# Substitutions in a nanobody directed at a fungal oxidoreductase

## Starting design

The starting design is a 115-residue nanobody (VHH) modelled against an oxidoreductase from leotiomyceta, whose sequence here may cover only one domain. All structures and binding effects below come from prediction rather than measurement.

Target: MSLPYQKVLLVGATSGIGAALADKLVENGTFVIAAGRRKENLDQFVAKHGNTKAAAAVVDILRLESIPEFAASIIKEHPDLDCVFLNAGV

Starting nanobody: EVQLVESGGGLVQTGDSLRLSCAASGSTSGIPIAAWFRQAPGKQRELVARVNFGDVAKYADFAKVRFTISRDTAKQTVYLQMSSLRPEDTAVYYCAVKARLTDYWGQGTQVTVSS

This is the structural model for those sequences.
Amino acid sequence: MSLPYQKVLLVGATSGIGAALADKLVENGTFVIAAGRRKENLDQFVAKHGNTKAAAAVVDILRLESIPEFAASIIKEHPDLDCVFLNAGV
Amino acid sequence: EVQLVESGGGLVQTGDSLRLSCAASGSTSGIPIAAWFRQAPGKQRELVARVNFGDVAKYADFAKVRFTISRDTAKQTVYLQMSSLRPEDTAVYYCAVKARLTDYWGQGTQVTVSS
């Protein structure tokens, strides 16, 4: 018996490690909101998995002033969000 | 690591109400998901209710009307309010939480509903 995350936001999903993590989460049954700067890469992620399993959200975390509004919009659209992963490129 | 201790179980009559509590210790960080499961004798353990960090709850069909999950993050405690109890609600009730990538489980508390 397990208690899986059902929906997560993955920030930094357009980088190599983040993109691989996003793919694995979707393959394991978690709805992934993939977030990052590069809209084309996020759109490819959604097209690959389908919009019943994935969504895209554009954000630039270097623009710190926009983060509260971004977070509020994600929570409003996805109140069932279980977790946020911050993969900002280490 | 997280340790969970359930309390509030017992013997009650059909129609009674009962509140289960689950105290979490060991962790100082938030817990994204908390849940109650139950297991009747000879049955599979089943989800009763779960709640995310935003207090959005999901319920099994049998629980939707009669049960309410809630949490008090200041006390690190998760509750299950059970109303209109019936004999088929008789089970061991387990608290569970997810912290990071790990699921933690309590030892369970017995609820017995007599007719």
């Amino acid at each position: 018996m397990s208690l899986p995350y059902q929906k997560v936001l993955l920030v930094g999903a357009t980088s190599g490690i983040g993109a691989a993590l996003a793919d694995k989460l979707v393959e394991n049954g978690t709805f992934v909101i993939a977030a990052g700067r590069r809209k084309e890469n996020l759109d490819q992620f959604v097209a690959k998995h389908g919009n019943t399993k994935a969504a895209a959200a554009v954000v630039d975390i270097l623009r710190l002033e926009s983060i509260p509004e971004f977070a509020a919009s994600i929570i409003k659209e996805h109140p069932d969000l279980d977790c946020v992963f911050l993969n900002a490129g280490v | 690591e997280v340790q969970l201790v359930e309390s509030g179980g017992g013997l009650v009559q059909t129609g009674d109400s009962l509140r289960l509590s689950c105290a979490a210790s060991g962790s100082t960080s938030g817990i994204p998901i908390a849940a109650w499961f139950r297991q009747a004798p000879g049955k599979q353990r089943e989800l009763v209710a779960r709640v995310n960090f935003g207090d959005v709850a999901k319920y099994a069909d049998f629980a939707k009307v009669r049960f309410t999950i809630s949490r008090d993050t200041a006390k690190q405690t998760v509750y299950l309010q059970m109303s209109s109890l019936r004999p088929e609600d008789t089970a061991v009730y387990y608290c569970a939480v997810k912290a990071r990538l790990t699921d933690y489980w309590g030892q369970g508390t017995q609820v017995t509903v007599s007719s």

Numbering runs sequentially along each chain, without an antibody scheme. The nanobody holds the target's N-terminal loop with CDR1 (Pro32, Ile33, Ala35), CDR3 (Lys98, Arg100, Asp103) and framework residues Phe37 and Trp105. CDR2 (Arg50, Asn52, Phe53, Val56, Lys58) meets target Gln6 and the loop from Pro79 to Asp82. Each candidate is built from and compared with the incumbent, the best design so far.

## Phe53→Tyr

Predicted affinity falls sharply with Phe53→Tyr. In the incumbent, this CDR2 ring rests against target Leu81 and Asp82. The added hydroxyl may be hard to accommodate there, but the candidate has no reliable pose in which to check.

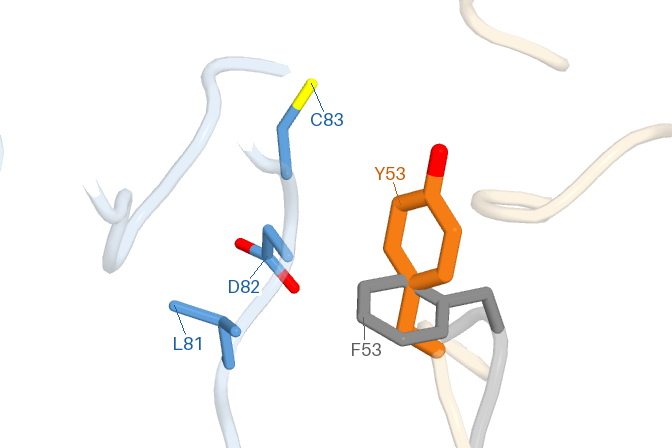
Phe53→Tyr overlaid on the incumbent's pose near target Leu81, Asp82 and Cys83, with the old side chain gray, the new one orange and target residues blue. In every panel, a dashed line is a polar contact in that particular model; the discussion ignores those that don't recur across predictions.

## Ile33→Val and Arg50→Tyr

Combining Ile33→Val with Arg50→Tyr is expected to give a much weaker binder. Ile33 touches target Leu3, Tyr5 and Asp82, while Arg50 hydrogen-bonds to target Gln6 and forms a salt bridge with Asp82. Valine fills less space and tyrosine lacks the charge, so either could explain the uncertain placement.

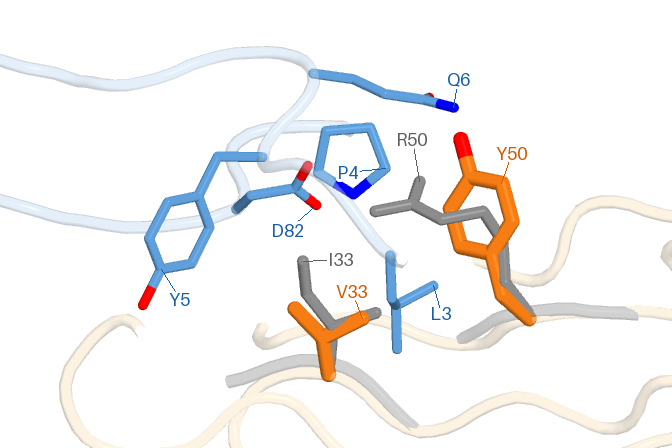
Ile33→Val and Arg50→Tyr on the incumbent's pose, with target Leu3, Tyr5, Gln6 and Asp82.

## Phe53→Lys and Val56→Tyr

With Phe53→Lys and Val56→Tyr, predicted affinity drops steeply and no dependable complex emerges. A flexible, charged chain replaces the ring beside target Leu81, and a bulky ring replaces the valine against target Pro79. Both plausibly disturb CDR2 packing.

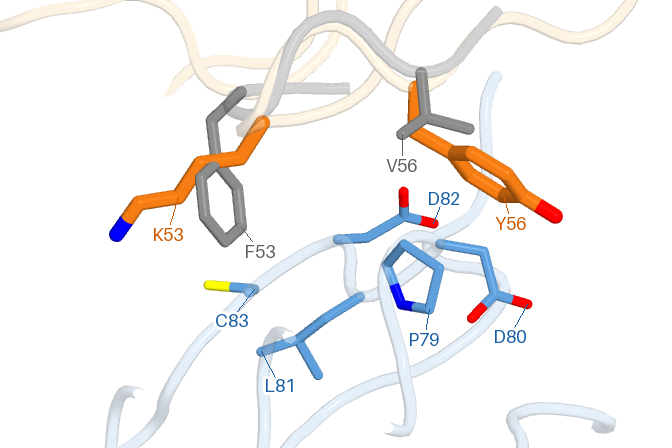
Phe53→Lys and Val56→Tyr overlaid beside target Pro79 through Cys83.

## Arg50→Ser and Lys98→Asn

The candidate carrying Arg50→Ser and Lys98→Asn is expected to be a far weaker binder. Serine cannot keep the salt bridge to target Asp82. Asparagine may be too short to imitate Lys98, which lies along target Leu3 and Tyr5 and hydrogen-bonds to the Leu3 backbone. The binding mode is unresolved.

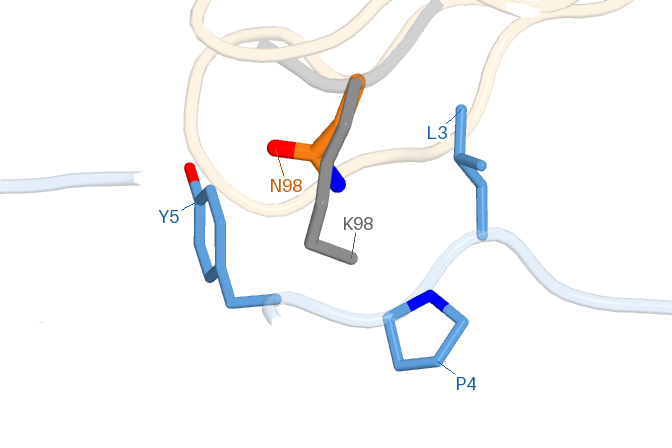
Lys98→Asn on the incumbent's pose, near target Leu3, Pro4 and Tyr5.

## Asn52→Tyr

Asn52→Tyr alone brings a large fall in predicted affinity, leaving no trustworthy pose. The compact asparagine hydrogen-bonds to the backbone of target Pro79 and Leu81. A tyrosine ring probably cannot fit that close or reproduce the amide's bonding geometry.

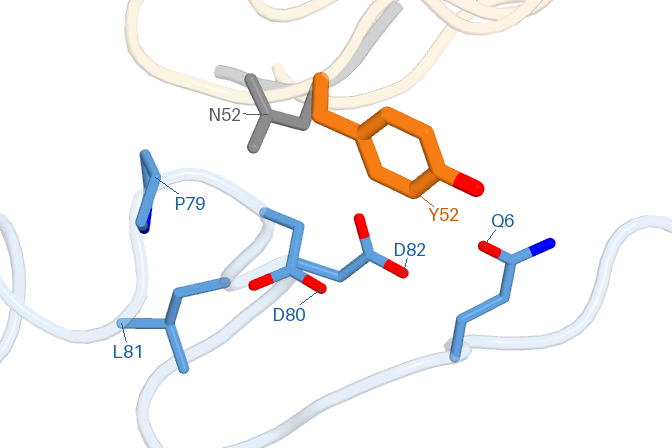
Asn52→Tyr overlaid near target Gln6 and Pro79 through Asp82.

## Asp103→Tyr

After Asp103→Tyr, the nanobody is expected to be a much weaker binder. Asp103 in CDR3 sits against target Leu3 and hydrogen-bonds to its backbone. A large ring may disrupt this close approach, although the candidate cannot be placed with confidence.

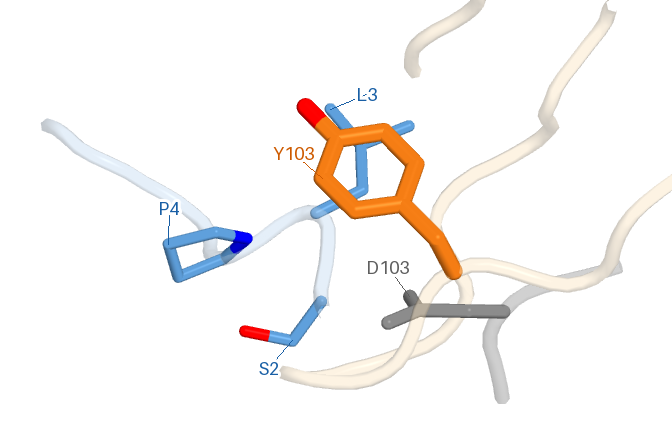
Asp103→Tyr on the incumbent's pose, beside target Ser2, Leu3 and Pro4.

## Val56→Pro and Asp103→Asn

Pairing Val56→Pro with Asp103→Asn makes predicted affinity fall a long way, without a settled pose. Proline could reshape CDR2 where it meets target Pro79. Asparagine keeps aspartate's size near target Leu3 but removes its charge. Their effects cannot be separated.

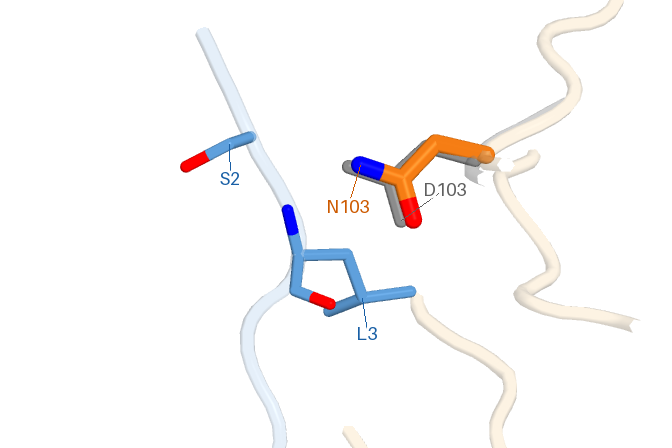
Asp103→Asn overlaid next to target Ser2 and Leu3.

## Lys98→Asp and Arg100→Met

Lys98→Asp together with Arg100→Met is expected to produce a far weaker binder, and its position on the target is uncertain. Aspartate reverses the charge and shortens the chain lying along target Leu3 and Tyr5. Arg100 bonds to target Tyr5 through its own backbone, which methionine retains, so position 98 is the likelier cause.

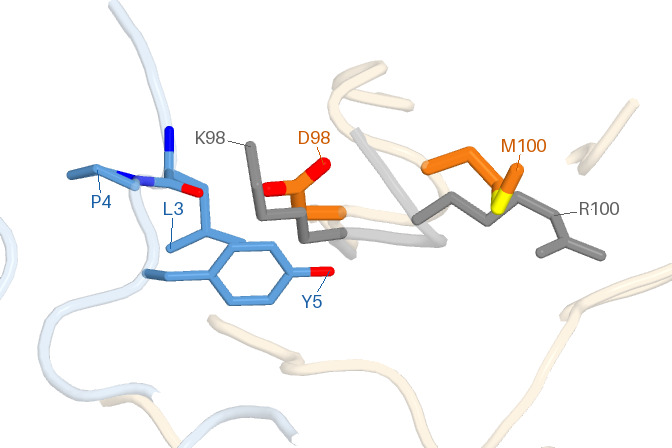
Lys98→Asp and Arg100→Met on the incumbent's pose, with target Leu3, Pro4 and Tyr5.

## Arg50→Leu and Val56→Thr

Predicted affinity falls heavily when Arg50→Leu accompanies Val56→Thr. Leucine can neither pair with target Asp82 nor hydrogen-bond through its side chain to Gln6, and threonine brings a hydroxyl to a nonpolar contact with target Pro79. No credible pose distinguishes these explanations.

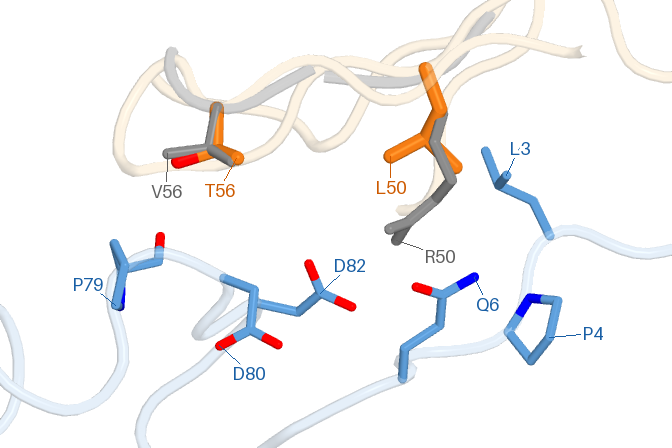
Arg50→Leu and Val56→Thr overlaid near target Gln6, Pro79 and Asp82.

## Arg50→Lys and Val97→Leu

The combination of Arg50→Lys and Val97→Leu is expected to be a much weaker binder, with no reliable placement. Lysine preserves the charge near target Asp82 but lacks arginine's broad hydrogen-bonding group. Val97 only grazes target Leu3, yet enlarging it could also matter. The incumbent remains the starting design.

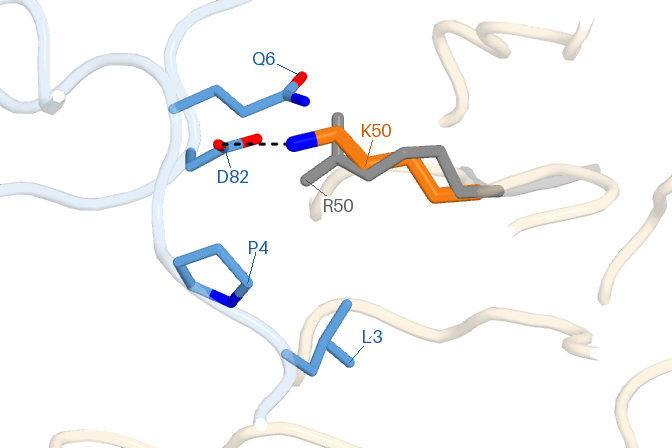
Arg50→Lys near target Leu3, Pro4, Gln6 and Asp82.

## Phe53→Ala

With Phe53→Ala, predicted affinity falls, though less than with tyrosine. Alanine makes no consistent target contact, giving up the packing against Leu81 and Asp82, and nanobody Pro32 loses touch with target Tyr5. The variants so far suggest that this site prefers a large, wholly nonpolar side chain.

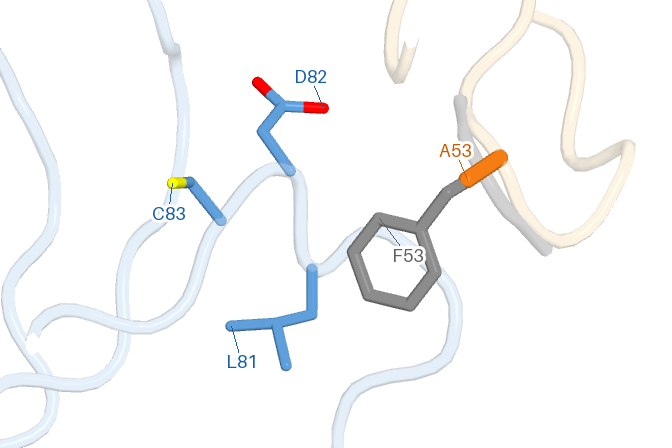
Phe53→Ala beside target Leu81, Asp82 and Cys83.

## Arg100→His

Arg100→His leaves predicted affinity essentially unchanged. The residue's backbone still bonds to target Tyr5, consistent with a minor role for the arginine side chain. Nanobody Asn52 gains contact with target Asp80, Lys58 forms a salt bridge to it, and Trp105 reaches target Ser2. Conversely, Pro32 leaves target Tyr5 and Lys98 loses its bond to the Leu3 backbone. The substitution is not retained.

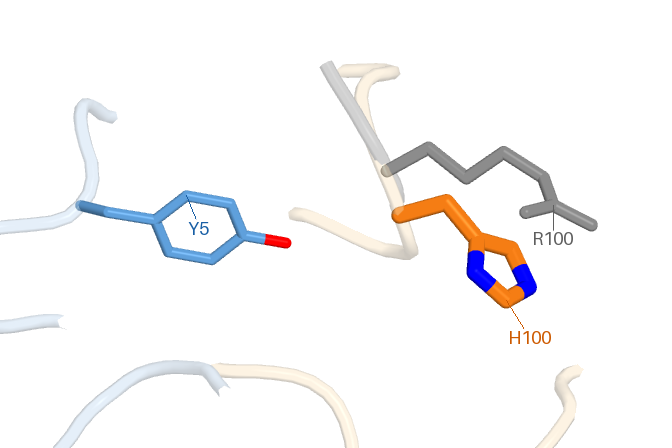
Arg100→His next to target Tyr5.

## Arg100→Met and Leu101→Phe

Predicted affinity rises with Arg100→Met and Leu101→Phe. Met100 keeps the backbone bond to target Tyr5. Whereas Leu101 merely brushes Tyr5, phenylalanine rests against it and reaches target Leu21, in a helix, and Phe85, in a strand. Nanobody Pro32 and Phe53 also gain contact with target Cys83, and Phe53 with Ile75. Wider hydrophobic coverage is a plausible explanation, though neither substitution is tested alone. This candidate becomes the incumbent.

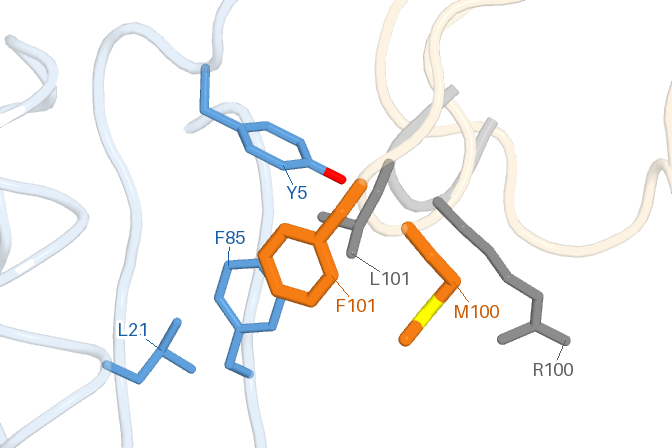
Arg100→Met and Leu101→Phe with target Tyr5, Leu21 and Phe85.

## Ile33→Leu

Ile33→Leu is expected to make the nanobody a stronger binder. Leucine touches the same target residues, Leu3, Tyr5 and Asp82, while nanobody Phe101 loses its contact with Tyr5. These contacts do not explain the gain, although leucine's different branching may fit better. The substitution is carried forward.

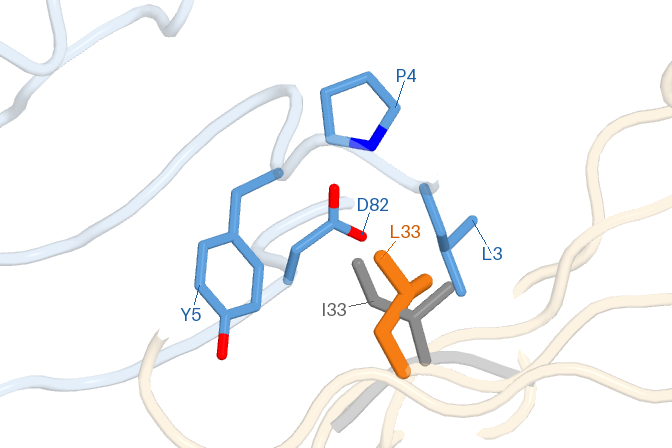
Ile33→Leu among target Leu3, Pro4, Tyr5 and Asp82.

## Ala35→Trp and Lys98→Tyr

Introducing Ala35→Trp and Lys98→Tyr sends predicted affinity down sharply. In the incumbent, Ala35 touches target Leu3, and Lys98 runs along target Leu3, Pro4 and Tyr5 while bonding to the Leu3 backbone. The larger rings could crowd this segment or break that bond, but no dependable pose is available.

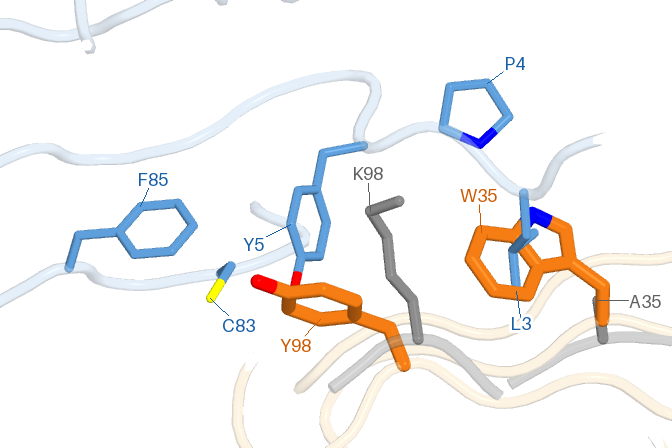
Ala35→Trp and Lys98→Tyr on the incumbent's pose, near target Leu3, Tyr5, Cys83 and Phe85.

## Asp103→Arg

The Asp103→Arg candidate is expected to be a far weaker binder. Arginine hydrogen-bonds to target Ser2, including its backbone, in place of aspartate's bond and packing with Leu3. Framework residues Arg45 and Trp105 lose contact with target Met1, and Trp105 also leaves Ser2. The new bonds apparently do not compensate for a looser hold on the N-terminus.

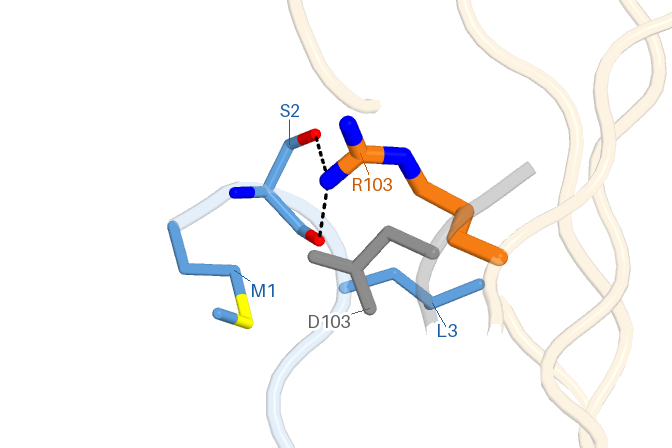
Asp103→Arg beside target Met1, Ser2 and Leu3.

## Pro32→Ser and Gly54→Leu

With Pro32→Ser and Gly54→Leu, predicted affinity rises. Serine gives up proline's contact with target Tyr5, stays against Cys83 and adds a hydrogen bond to the Asp82 backbone. Gly54 has no persistent target contact, whereas leucine covers target Ile75 and Pro79 as nanobody Phe53 withdraws from Ile75. Both the polar bond and the nonpolar cover may contribute, and the pair is retained.

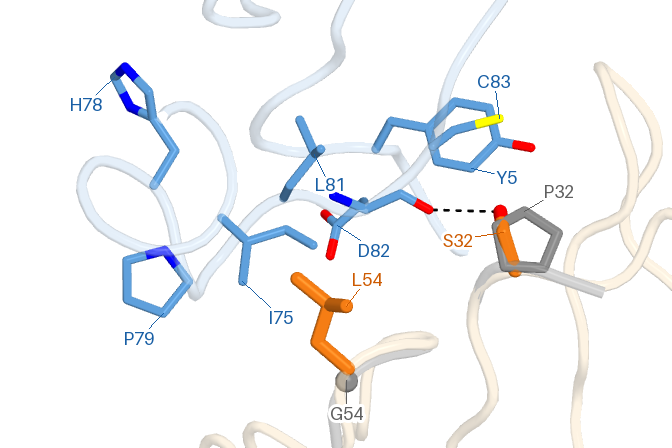
Pro32→Ser and Gly54→Leu with target Tyr5, Ile75, Pro79, Asp82 and Cys83.

## Final design

The best design overall carries Pro32→Ser, Ile33→Leu, Gly54→Leu, Arg100→Met and Leu101→Phe. It is expected to be a much stronger binder than the starting nanobody, and its interface is predicted with confidence.

Final nanobody: EVQLVESGGGLVQTGDSLRLSCAASGSTSGISLAAWFRQAPGKQRELVARVNFLDVAKYADFAKVRFTISRDTAKQTVYLQMSSLRPEDTAVYYCAVKAMFTDYWGQGTQVTVSS

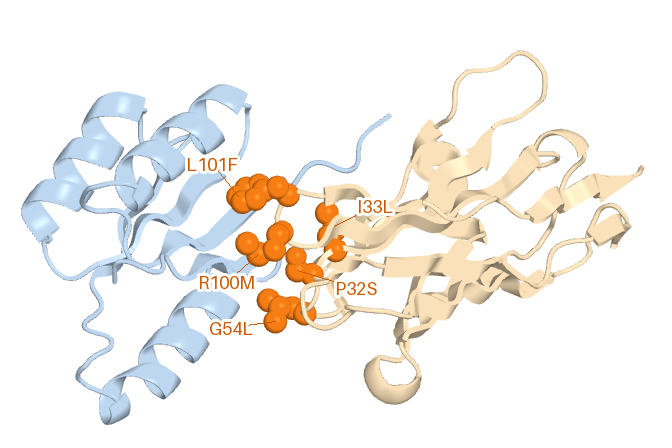
The final complex, with the target pale blue, the nanobody pale orange and the substituted side chains as orange spheres.

## What the predictions favor against this target

The predictions favor a close hold on the target's N-terminal loop. Nanobody Lys98 and Asp103 bond to the Leu3 backbone, while Leu33, the small Ala35 and framework Phe37, Arg45 and Trp105 supply packing. At the target's Pro79–Asp82 loop, they favor Asn52 for backbone bonding, Phe53 for nonpolar bulk, Val56 against Pro79 and Arg50 opposite Asp82, with Lys58 bonding to nearby Gln6. Support for Ala35, Arg50, Val56 and Lys98 rests on paired substitutions.

Around this core, the favored designs extend hydrophobic coverage, with Phe101 on target Leu21 and Phe85, Met100 on Phe85, and Leu54 on Ile75 and Pro79. They also place a small polar residue, Ser32, at the Asp82 backbone. These features likewise arrive in pairs. Position 100 appears tolerant, since it bonds through its backbone.

The predictions disfavor bulky replacements at nanobody positions 52 and 103, and either shrinking Phe53 or making it more polar. New contacts appear most useful when they leave the existing hold on both target loops intact.